# A nanobody against a Hyphomonas YbjN domain-containing protein

The starting design is a nanobody that sits across strands, loops and a helix of its target, a YbjN domain-containing protein from Hyphomonas sp. CDR1 and CDR3 meet the strands, CDR2 reaches the helix, and framework residues join CDR3 against a hydrophobic target loop.

Starting nanobody: EVQLVESGGGLVQPGGSLRLSCAASGYTSIINLTGWYRQAPGKGREFVAAIDNFGITKYADSVKGRFTISRDNSKNTVYLQMNSLRAEDTAVYYCAASRLGILAKDYWGQGTQVTVSS

Target: MRCFAVIGLVLSASFPAAAEPVSMMSAKQALADAGADGVALAYNDGSPVISGTMDETPFEALLSGCGGTDLTCTRVQLQACFALPGQSRIEALEFVNDWNGGNRLTIAAAQDDWLGQSACLKYVDDLEGMSRFGKDEIFLWRIELEDFRQAVADMAPQAVTADRLDSGGP

This is the structural model for those sequences.
């Protein structure tokens, strides 16, 4: 029993080596294996961008710091954006501030888009010194994404001026 | 690569109804938001209604309670049901769709005329 307790701790400490290097192809495959649909590769100003849907939510993966013959990358950013139709700039900023004030693995940013306000959920992984962009990271992203989607769905245009001024007419 | 085709405009009497359709074709899975804008002669473009890819809607105050935006994903089509039409609703109605994010882009239809007149 005493010898097995020491052996048990050693076995628990014998974790696998660090994750494999990340390339645009390995990131694309990891996303597809994790259940992303329609995964496609594009370039934005020389940086690879992978797009697809996760649980019917459009997302993008931006890889950067890519080099060498294998195009191994040092950074990945996952991003999904949600329209906030009917929200003022202030309402959008309060929403993302409330999200960021929680105990979150992601960061949300409000943006002005040409059809109104939007909020983008972002996850950034700095891959220097052996990447961990794989099943566990994508699973955490999927959970945060679903929580954010629900938060957006629960957000109502509750500003008195947004709902009342015109509907209080006639 | 995304094209929007509007239909359903026309002439209607006050108090009448029309249903506008916006059919999207091409790579539509990347669209985050679809909406309707209108422009009356001599005026700027005015927001009417929008619906996102999860069914969350917004309306301009001037149309709330009279207009309903809806979506049929199987047809890649967004509808604007316009009830209790008034002379002030006379405008060219434009469908717009937006892709958000790093590869952001917008798409506009050609516009369809709605005329509310006795």
């Amino acid at each position: 029993m005493r010898c097995f307790a020491v052996i048990g701790l050693v076995l628990s400490a014998s974790f696998p080596a660090a994750a494999e290097p990340v390339s645009m192809m390995s990131a694309k495959q990891a996303l597809a294996d994790a259940g992303a649909d329609g995964v496609a590769l594009a370039y934005n100003d020389g940086s690879p961008v992978i797009s697809g849907t996760m649980d019917e939510t459009p997302f993008e993966a931006l890889l950067s710091g890519c080099g060498g013959t294998d195009l191994t990358c040092t950074r990945v950013q996952l991003q999904a954006c949600f329209a906030l139709p009917g929200q003022s700039r202030i309402e959008a900023l309060e929403f993302v501030n409330d999200w960021n004030g929680g105990n979150r693995l992601t960061i949300a940013a409000a943006q002005d888009d040409w059809l109104g306000q939007s909020a983008c959920l972002k996850y950034v992984d700095d891959l220097e010194g052996m990447s961990r962009f794989g099943k566990d990271e994508i699973f955490l992203w999927r959970i945060e994404l679903e929580d954010f989607r629900q938060a957006v769905a629960d957000m109502a245009p509750q500003a008195v001026t947004a709902d009342r001024l015109d509907s209080g007419g006639p | 690569e995304v094209q929007l085709v509007e239909s359903g405009g026309g002439l209607v009497q006050p108090g009448g109804s029309l249903r506008l359709s916006c059919a999207a074709s091409g790579y539509t899975s990347i669209i985050n938001l679809t909406g309707w804008y209108r422009q009356a002669p001599g005026k700027g473009r005015e927001f009417v209604a929008a619906i996102d890819n999860f069914g969350i809607t917004k309306y301009a105050d001037s149309v709330k309670g009279r207009f309903t935006i809806s979506r049929d994903n199987s047809k890649n089509t967004v509808y604007l049901q316009m009830n209790s039409l008034r002379a002030e609703d006379t405008a060219v109605y434009y469908c717009a769709a937006s892709r958000l994010g790093i590869l952001a882009k917008d798409y506009w239809g050609q516009g369809t005329q709605v005329t509310v007149s006795s």

Residues are numbered sequentially along each chain, without an antibody scheme, and all mutations are in the binder. Every structure and change in binding described here is a computer prediction, not a measurement. Each mutant is made from, and compared with, the best design so far, called the working design.

## The CDR loops and the target backbone

What does p.Tyr107Ser do at the end of CDR3?

Result: Predicted binding is far weaker. Binder Tyr107 only brushes target Trp114, yet the serine mutant cannot be placed reliably. The contacts do not explain this; the ring may support CDR3's own shape.

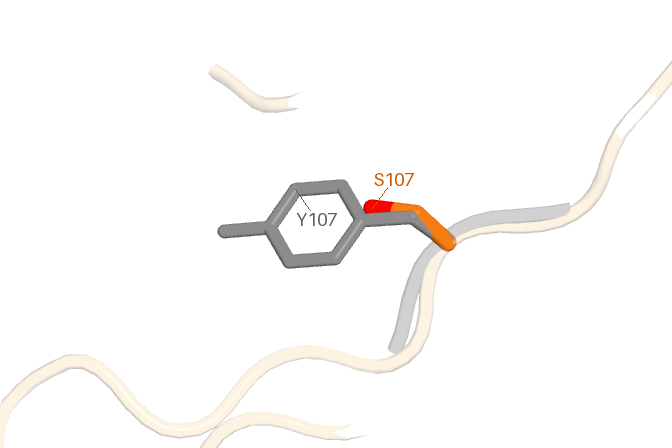
Close-up of p.Tyr107Ser laid onto the earlier pose, with the old side chain gray, the new one orange and no target residue (otherwise blue) near enough to draw. Each close-up shows one of several predicted models, with close polar atoms joined by dashes; the description keeps to bonds found in a majority of the models.

How does p.Ile56Val + p.Arg99Ser fare?

Result: It ranks worse. Binder Ile56 rests against Val152 and Ala153 of the target helix, while binder Arg99 grazes target Ser51 and Glu60. The mutant's position is uncertain. Shorter hydrophobic reach or the loss of a positive charge near the glutamate could be responsible.

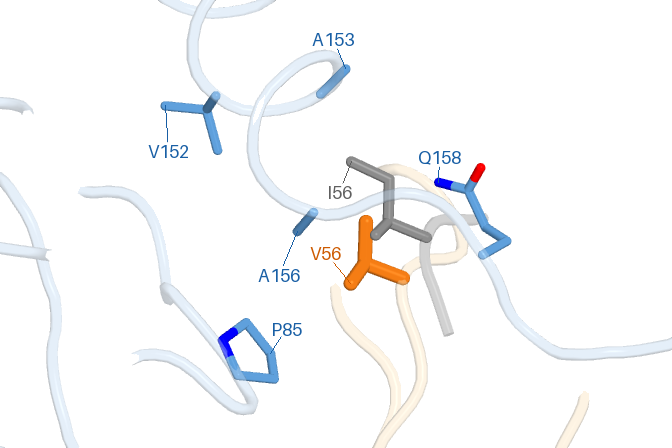
The p.Ile56Val mutation with target Pro85, Val152, Ala153 and Ala156.

What happens with p.Asn32Tyr in CDR1?

Result: This mutation is predicted to weaken binding greatly. Binder Asn32 hydrogen-bonds to the backbone of target Cys81, and with tyrosine no dependable pose emerges. A compact amide probably fits against the strand where a large ring cannot.

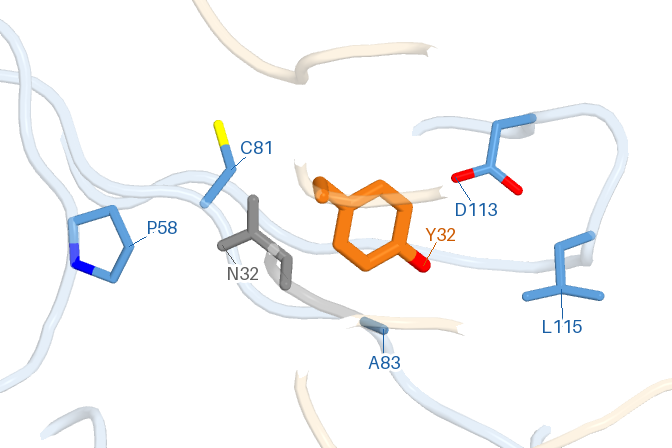
The p.Asn32Tyr mutation with target Pro58, Cys81, Ala83 and Asp113.

And with p.Asn32Phe + p.Ser98Lys?

Result: The mutant ranks far worse, so the starting sequence remains the working design. No convincing complex is predicted. Phenylalanine's side chain cannot make the hydrogen bond to target Cys81, and lysine brings a charge to where binder Ser98 meets hydrophobic target Leu115. Either could contribute.

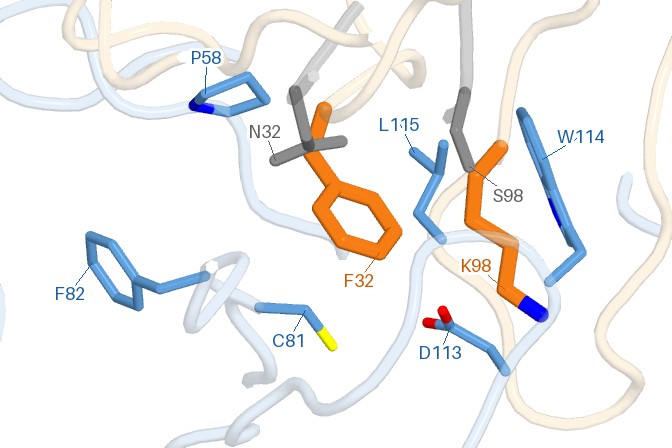
The p.Asn32Phe + p.Ser98Lys pair with target Cys81, Phe82, Trp114 and Leu115.

## CDR2 and CDR3 around target Phe82 and Pro85

What follows from p.Asp52Ser in CDR2?

Result: Predicted binding is much stronger, and this becomes the working design. Binder Asp52 has no steady target contact, whereas Ser52 settles against target Pro85. The pose shifts, and binder Ile56 trades target Ala153 for Ala156. A small neutral residue plausibly approaches the proline more easily than a carboxylate, which is costly to remove from water.

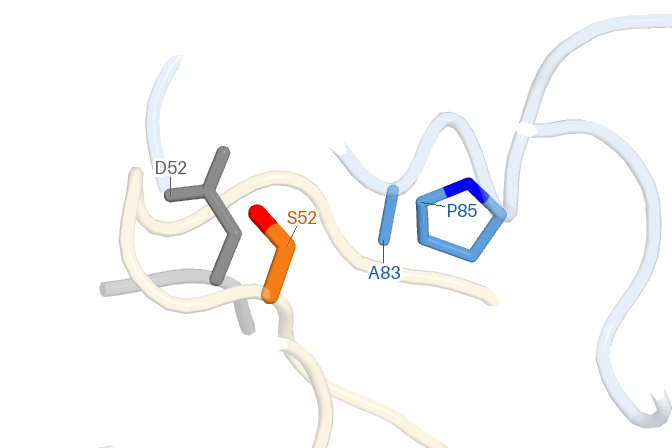
The p.Asp52Ser mutation with target Ala83 and Pro85.

Where does p.Asn53Tyr + p.Ala97Ser rank?

Result: It ranks worse. Binder position 53 exchanges a glancing contact with target Pro58 for an equally faint one with target Glu56. Binder position 97 has no lasting target contact before or after. These contacts leave the decline unexplained.

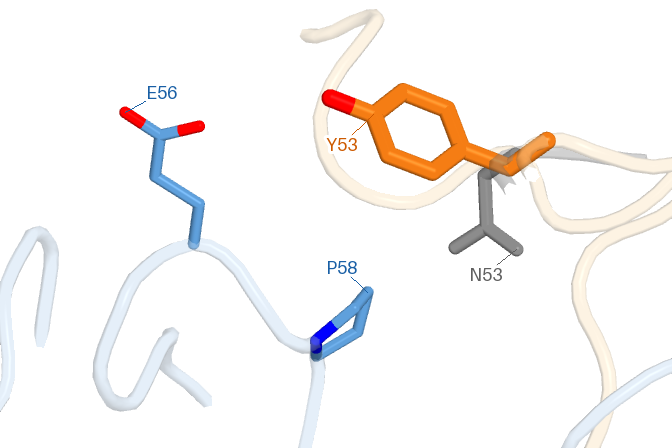
The p.Asn53Tyr mutation with target Glu56 and Pro58.

What is the effect of p.Leu100Ser + p.Asp106Tyr in CDR3?

Result: Predicted binding is sharply reduced. Binder Leu100 lies against target Cys81, Ala83 and Asp113, and binder Asp106 hydrogen-bonds to target Trp114. The mutant has no well-defined placement. Serine offers little hydrophobic surface and tyrosine may disrupt the hydrogen bond, but their effects cannot be separated.

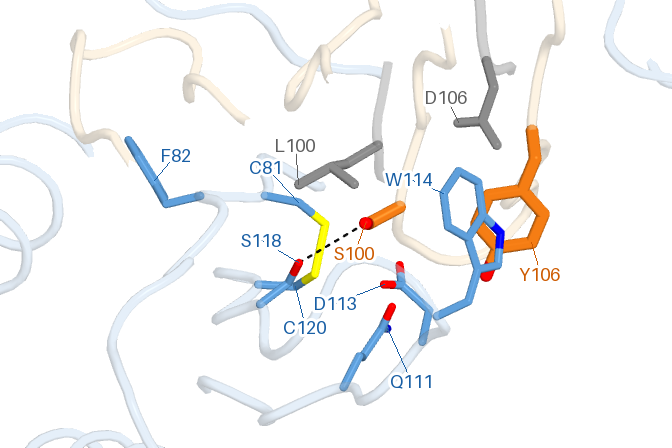
The p.Leu100Ser + p.Asp106Tyr pair with target Cys81, Phe82, Asp113 and Trp114.

How does p.Phe54Leu + p.Lys58Asn in CDR2 compare?

Result: It ranks better, and both mutations join the working design. Binder Leu54 keeps the phenylalanine's contacts with target Phe82, Arg149 and Val152. Binder Asn58 retains target Pro85 and adds Gly86. Leucine may fit more comfortably between strand and helix, or the shorter, neutral asparagine may suit the loop; this pair alone cannot say which.

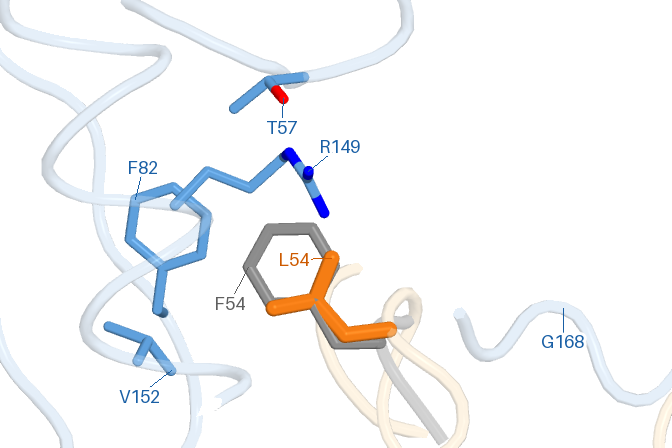
The p.Phe54Leu mutation with target Thr57, Phe82, Arg149 and Val152.

What about p.Ile56Thr + p.Leu100Val?

Result: The pair is predicted to weaken binding substantially. Binder position 56 keeps target Pro85 but loses Ala156, and binder position 100 keeps target Cys81 and Asp113 but loses Phe82 and Ala83. Elsewhere, binder Arg99 gains a salt bridge to target Glu60, and binder Ile102 reaches target Gln79. The hydrophobic packing lost with the smaller side chains appears to outweigh those gains.

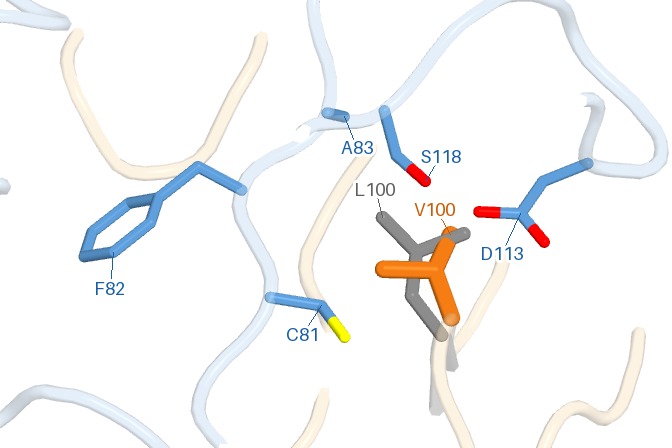
The p.Leu100Val mutation with target Cys81, Phe82, Ala83 and Asp113.

## Along the target strands

What does p.Leu33Met + p.Leu103Pro do?

Result: It ranks far worse. Binder Leu33 nestles against target Ala83, Pro85 and Leu115. Binder Leu103 contacts target Ala42, Val49 and Glu60, and its backbone hydrogen-bonds to that glutamate. The mutant cannot be positioned with confidence. Proline lacks a backbone NH and could break that bond or bend CDR3, though the flexible methionine may also matter.

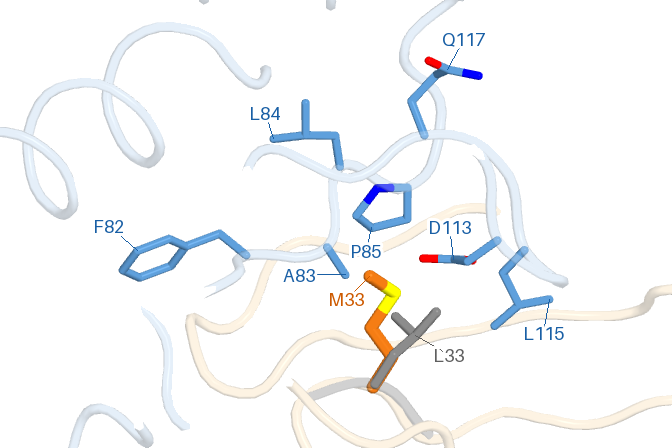
The p.Leu33Met mutation laid onto the earlier pose, with target Ala83, Pro85 and Leu115.

How does p.Asn32Tyr + p.Gly55Leu turn out?

Result: Predicted binding is much weaker, and the pose is unresolved. Binder Asn32, hydrogen-bonded to the backbone of target Cys81, again gives way to tyrosine, which may be enough to explain the drop. Binder Gly55 has no consistent target contact, and the leucine's own effect is unknown.

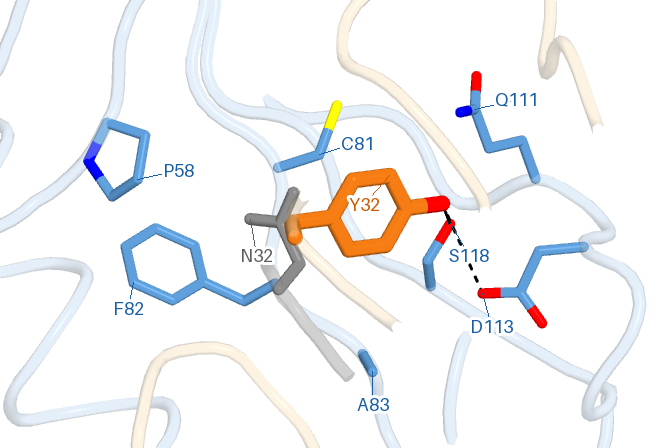
The p.Asn32Tyr mutation with target Pro58, Cys81, Phe82 and Ala83.

What comes of p.Leu33Trp + p.Gly101Asn?

Result: This mutant ranks far worse and lacks a trustworthy pose. Tryptophan may overfill the space that binder Leu33 occupies beside target Ala83, Pro85 and Leu115. Binder Gly101 skims target Glu60, Gln79 and Cys81, where there may be little room for a side chain.

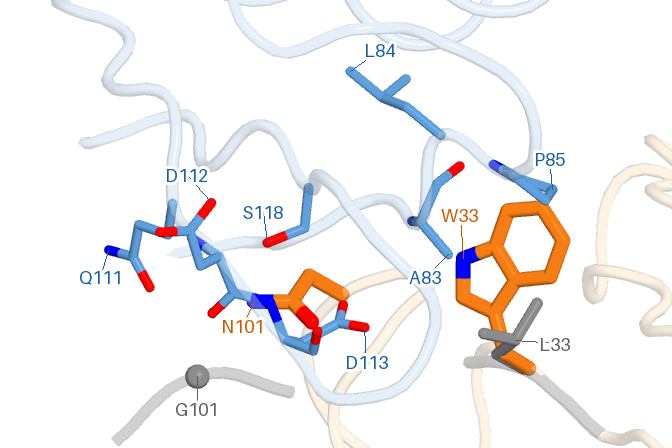
The p.Leu33Trp + p.Gly101Asn pair laid onto the earlier pose, with target Ala83, Pro85 and Asp113.

And of p.Gly101Asn + p.Ile102Ser?

Result: Predicted binding is greatly reduced, with no clear placement on the target. Binder Ile102 presses against target Asn44, Glu60 and Leu62, and its backbone hydrogen-bonds to the glutamate. Serine would cover less of this patch, and replacing the neighboring glycine could distort the loop. Both mutants carrying Asn101 fare poorly, but neither isolates it.

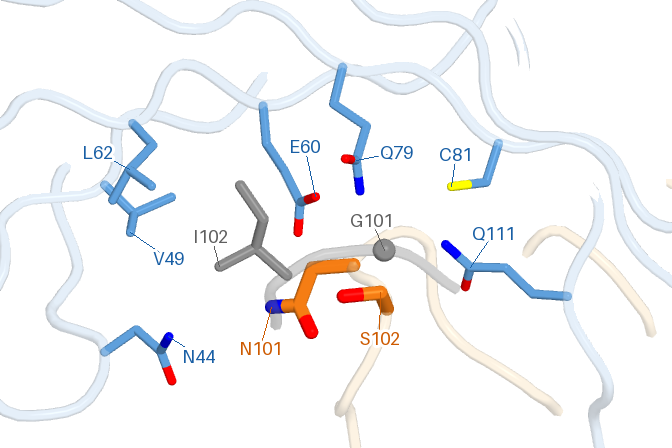
The p.Gly101Asn + p.Ile102Ser pair laid onto the earlier pose, with target Asn44, Glu60, Leu62 and Gln79.

## The target's Trp114 loop and helix

What changes with p.Thr57Pro + p.Ser98Met?

Result: Predicted binding is improved, and both mutations are carried forward. Binder Ser98 touches and hydrogen-bonds to target Trp114; Met98 gives up the bond but lies against both target Trp114 and Leu115. Binder Pro57 only grazes target Pro85, and binder Leu33 loses its contact there. Methionine plausibly suits the hydrophobic loop, although proline could help by stiffening CDR2.

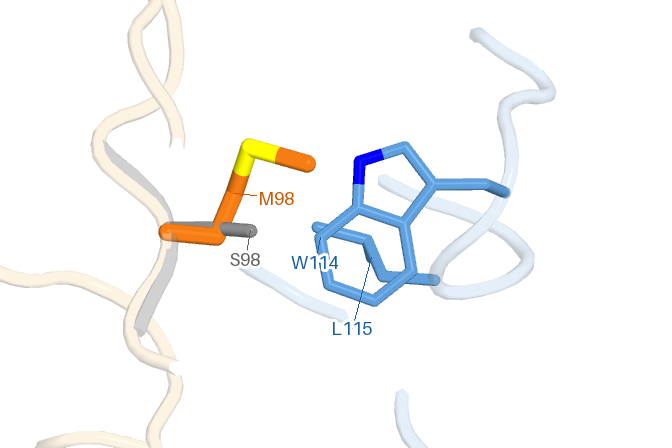
The p.Ser98Met mutation with target Trp114 and Leu115.

What does p.Leu54Phe do on its own?

Result: It ranks worse, so leucine stays. Binder Leu54 contacts target Phe82, Arg149, Val152 and Ala153. Phenylalanine keeps the first two and adds target Thr57, but loses the other helix contacts. Binder Leu33 regains target Pro85, while binder Leu100 loses target Phe82. This single mutation supports leucine in this background, probably because it fits the helix more closely.

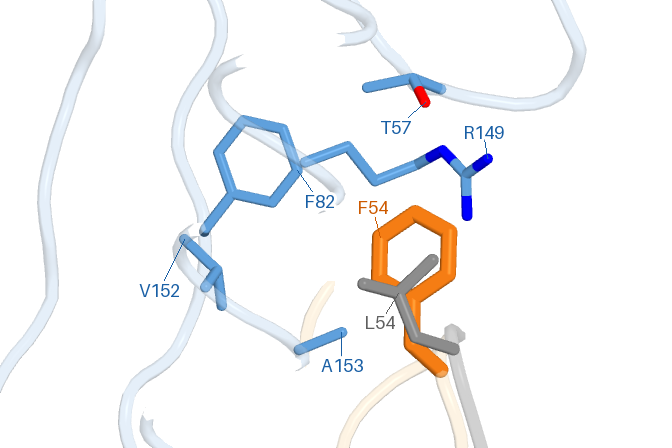
The p.Leu54Phe mutation with target Thr57, Phe82, Arg149, Val152 and Ala153.

## The whole interface

The best design overall carries p.Asp52Ser + p.Phe54Leu + p.Thr57Pro + p.Lys58Asn + p.Ser98Met. It ranks far better than the start, and its interface is predicted with confidence.

Final nanobody: EVQLVESGGGLVQPGGSLRLSCAASGYTSIINLTGWYRQAPGKGREFVAAISNLGIPNYADSVKGRFTISRDNSKNTVYLQMNSLRAEDTAVYYCAAMRLGILAKDYWGQGTQVTVSS

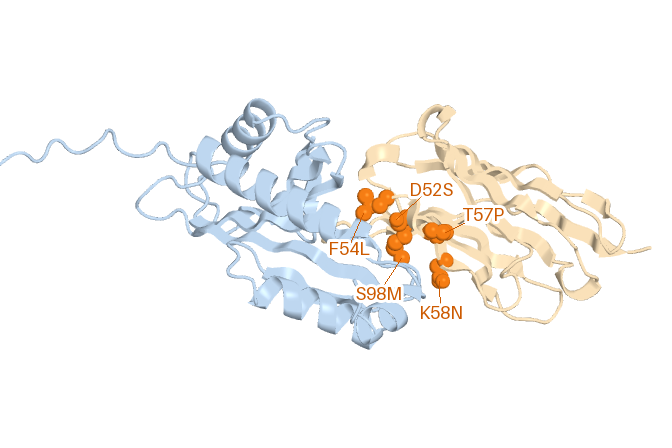
The final complex, with the target pale blue, the binder pale orange and side chains that differ from the start as orange spheres.

The predictions favor a binder with medium-sized hydrophobic side chains and a few well-placed hydrogen bonds. On the strands, binder Asn32 bonds to the backbone of target Cys81, while binder Leu33 and Leu100 pack around target Ala83. Binder Ile102 and Leu103 add packing and backbone bonds to target Glu60.

In CDR2, the predictions favor small, neutral Ser52 beside target Pro85, with aliphatic binder Leu54 and Ile56 toward the helix. Binder Tyr37, Met98, Asp106 and Trp108 gather around target Trp114. The binder's Pro57, Asn58 and Met98 are supported only as members of pairs.

The predictions argue against an aromatic ring at binder position 32, aspartate at 52 and serine in place of Tyr107. Less certainly, since the evidence comes from paired mutations, they also disfavor replacing binder Leu33 or Gly101, putting proline at 103, and shrinking the hydrophobic side chains at 56, 100 and 102.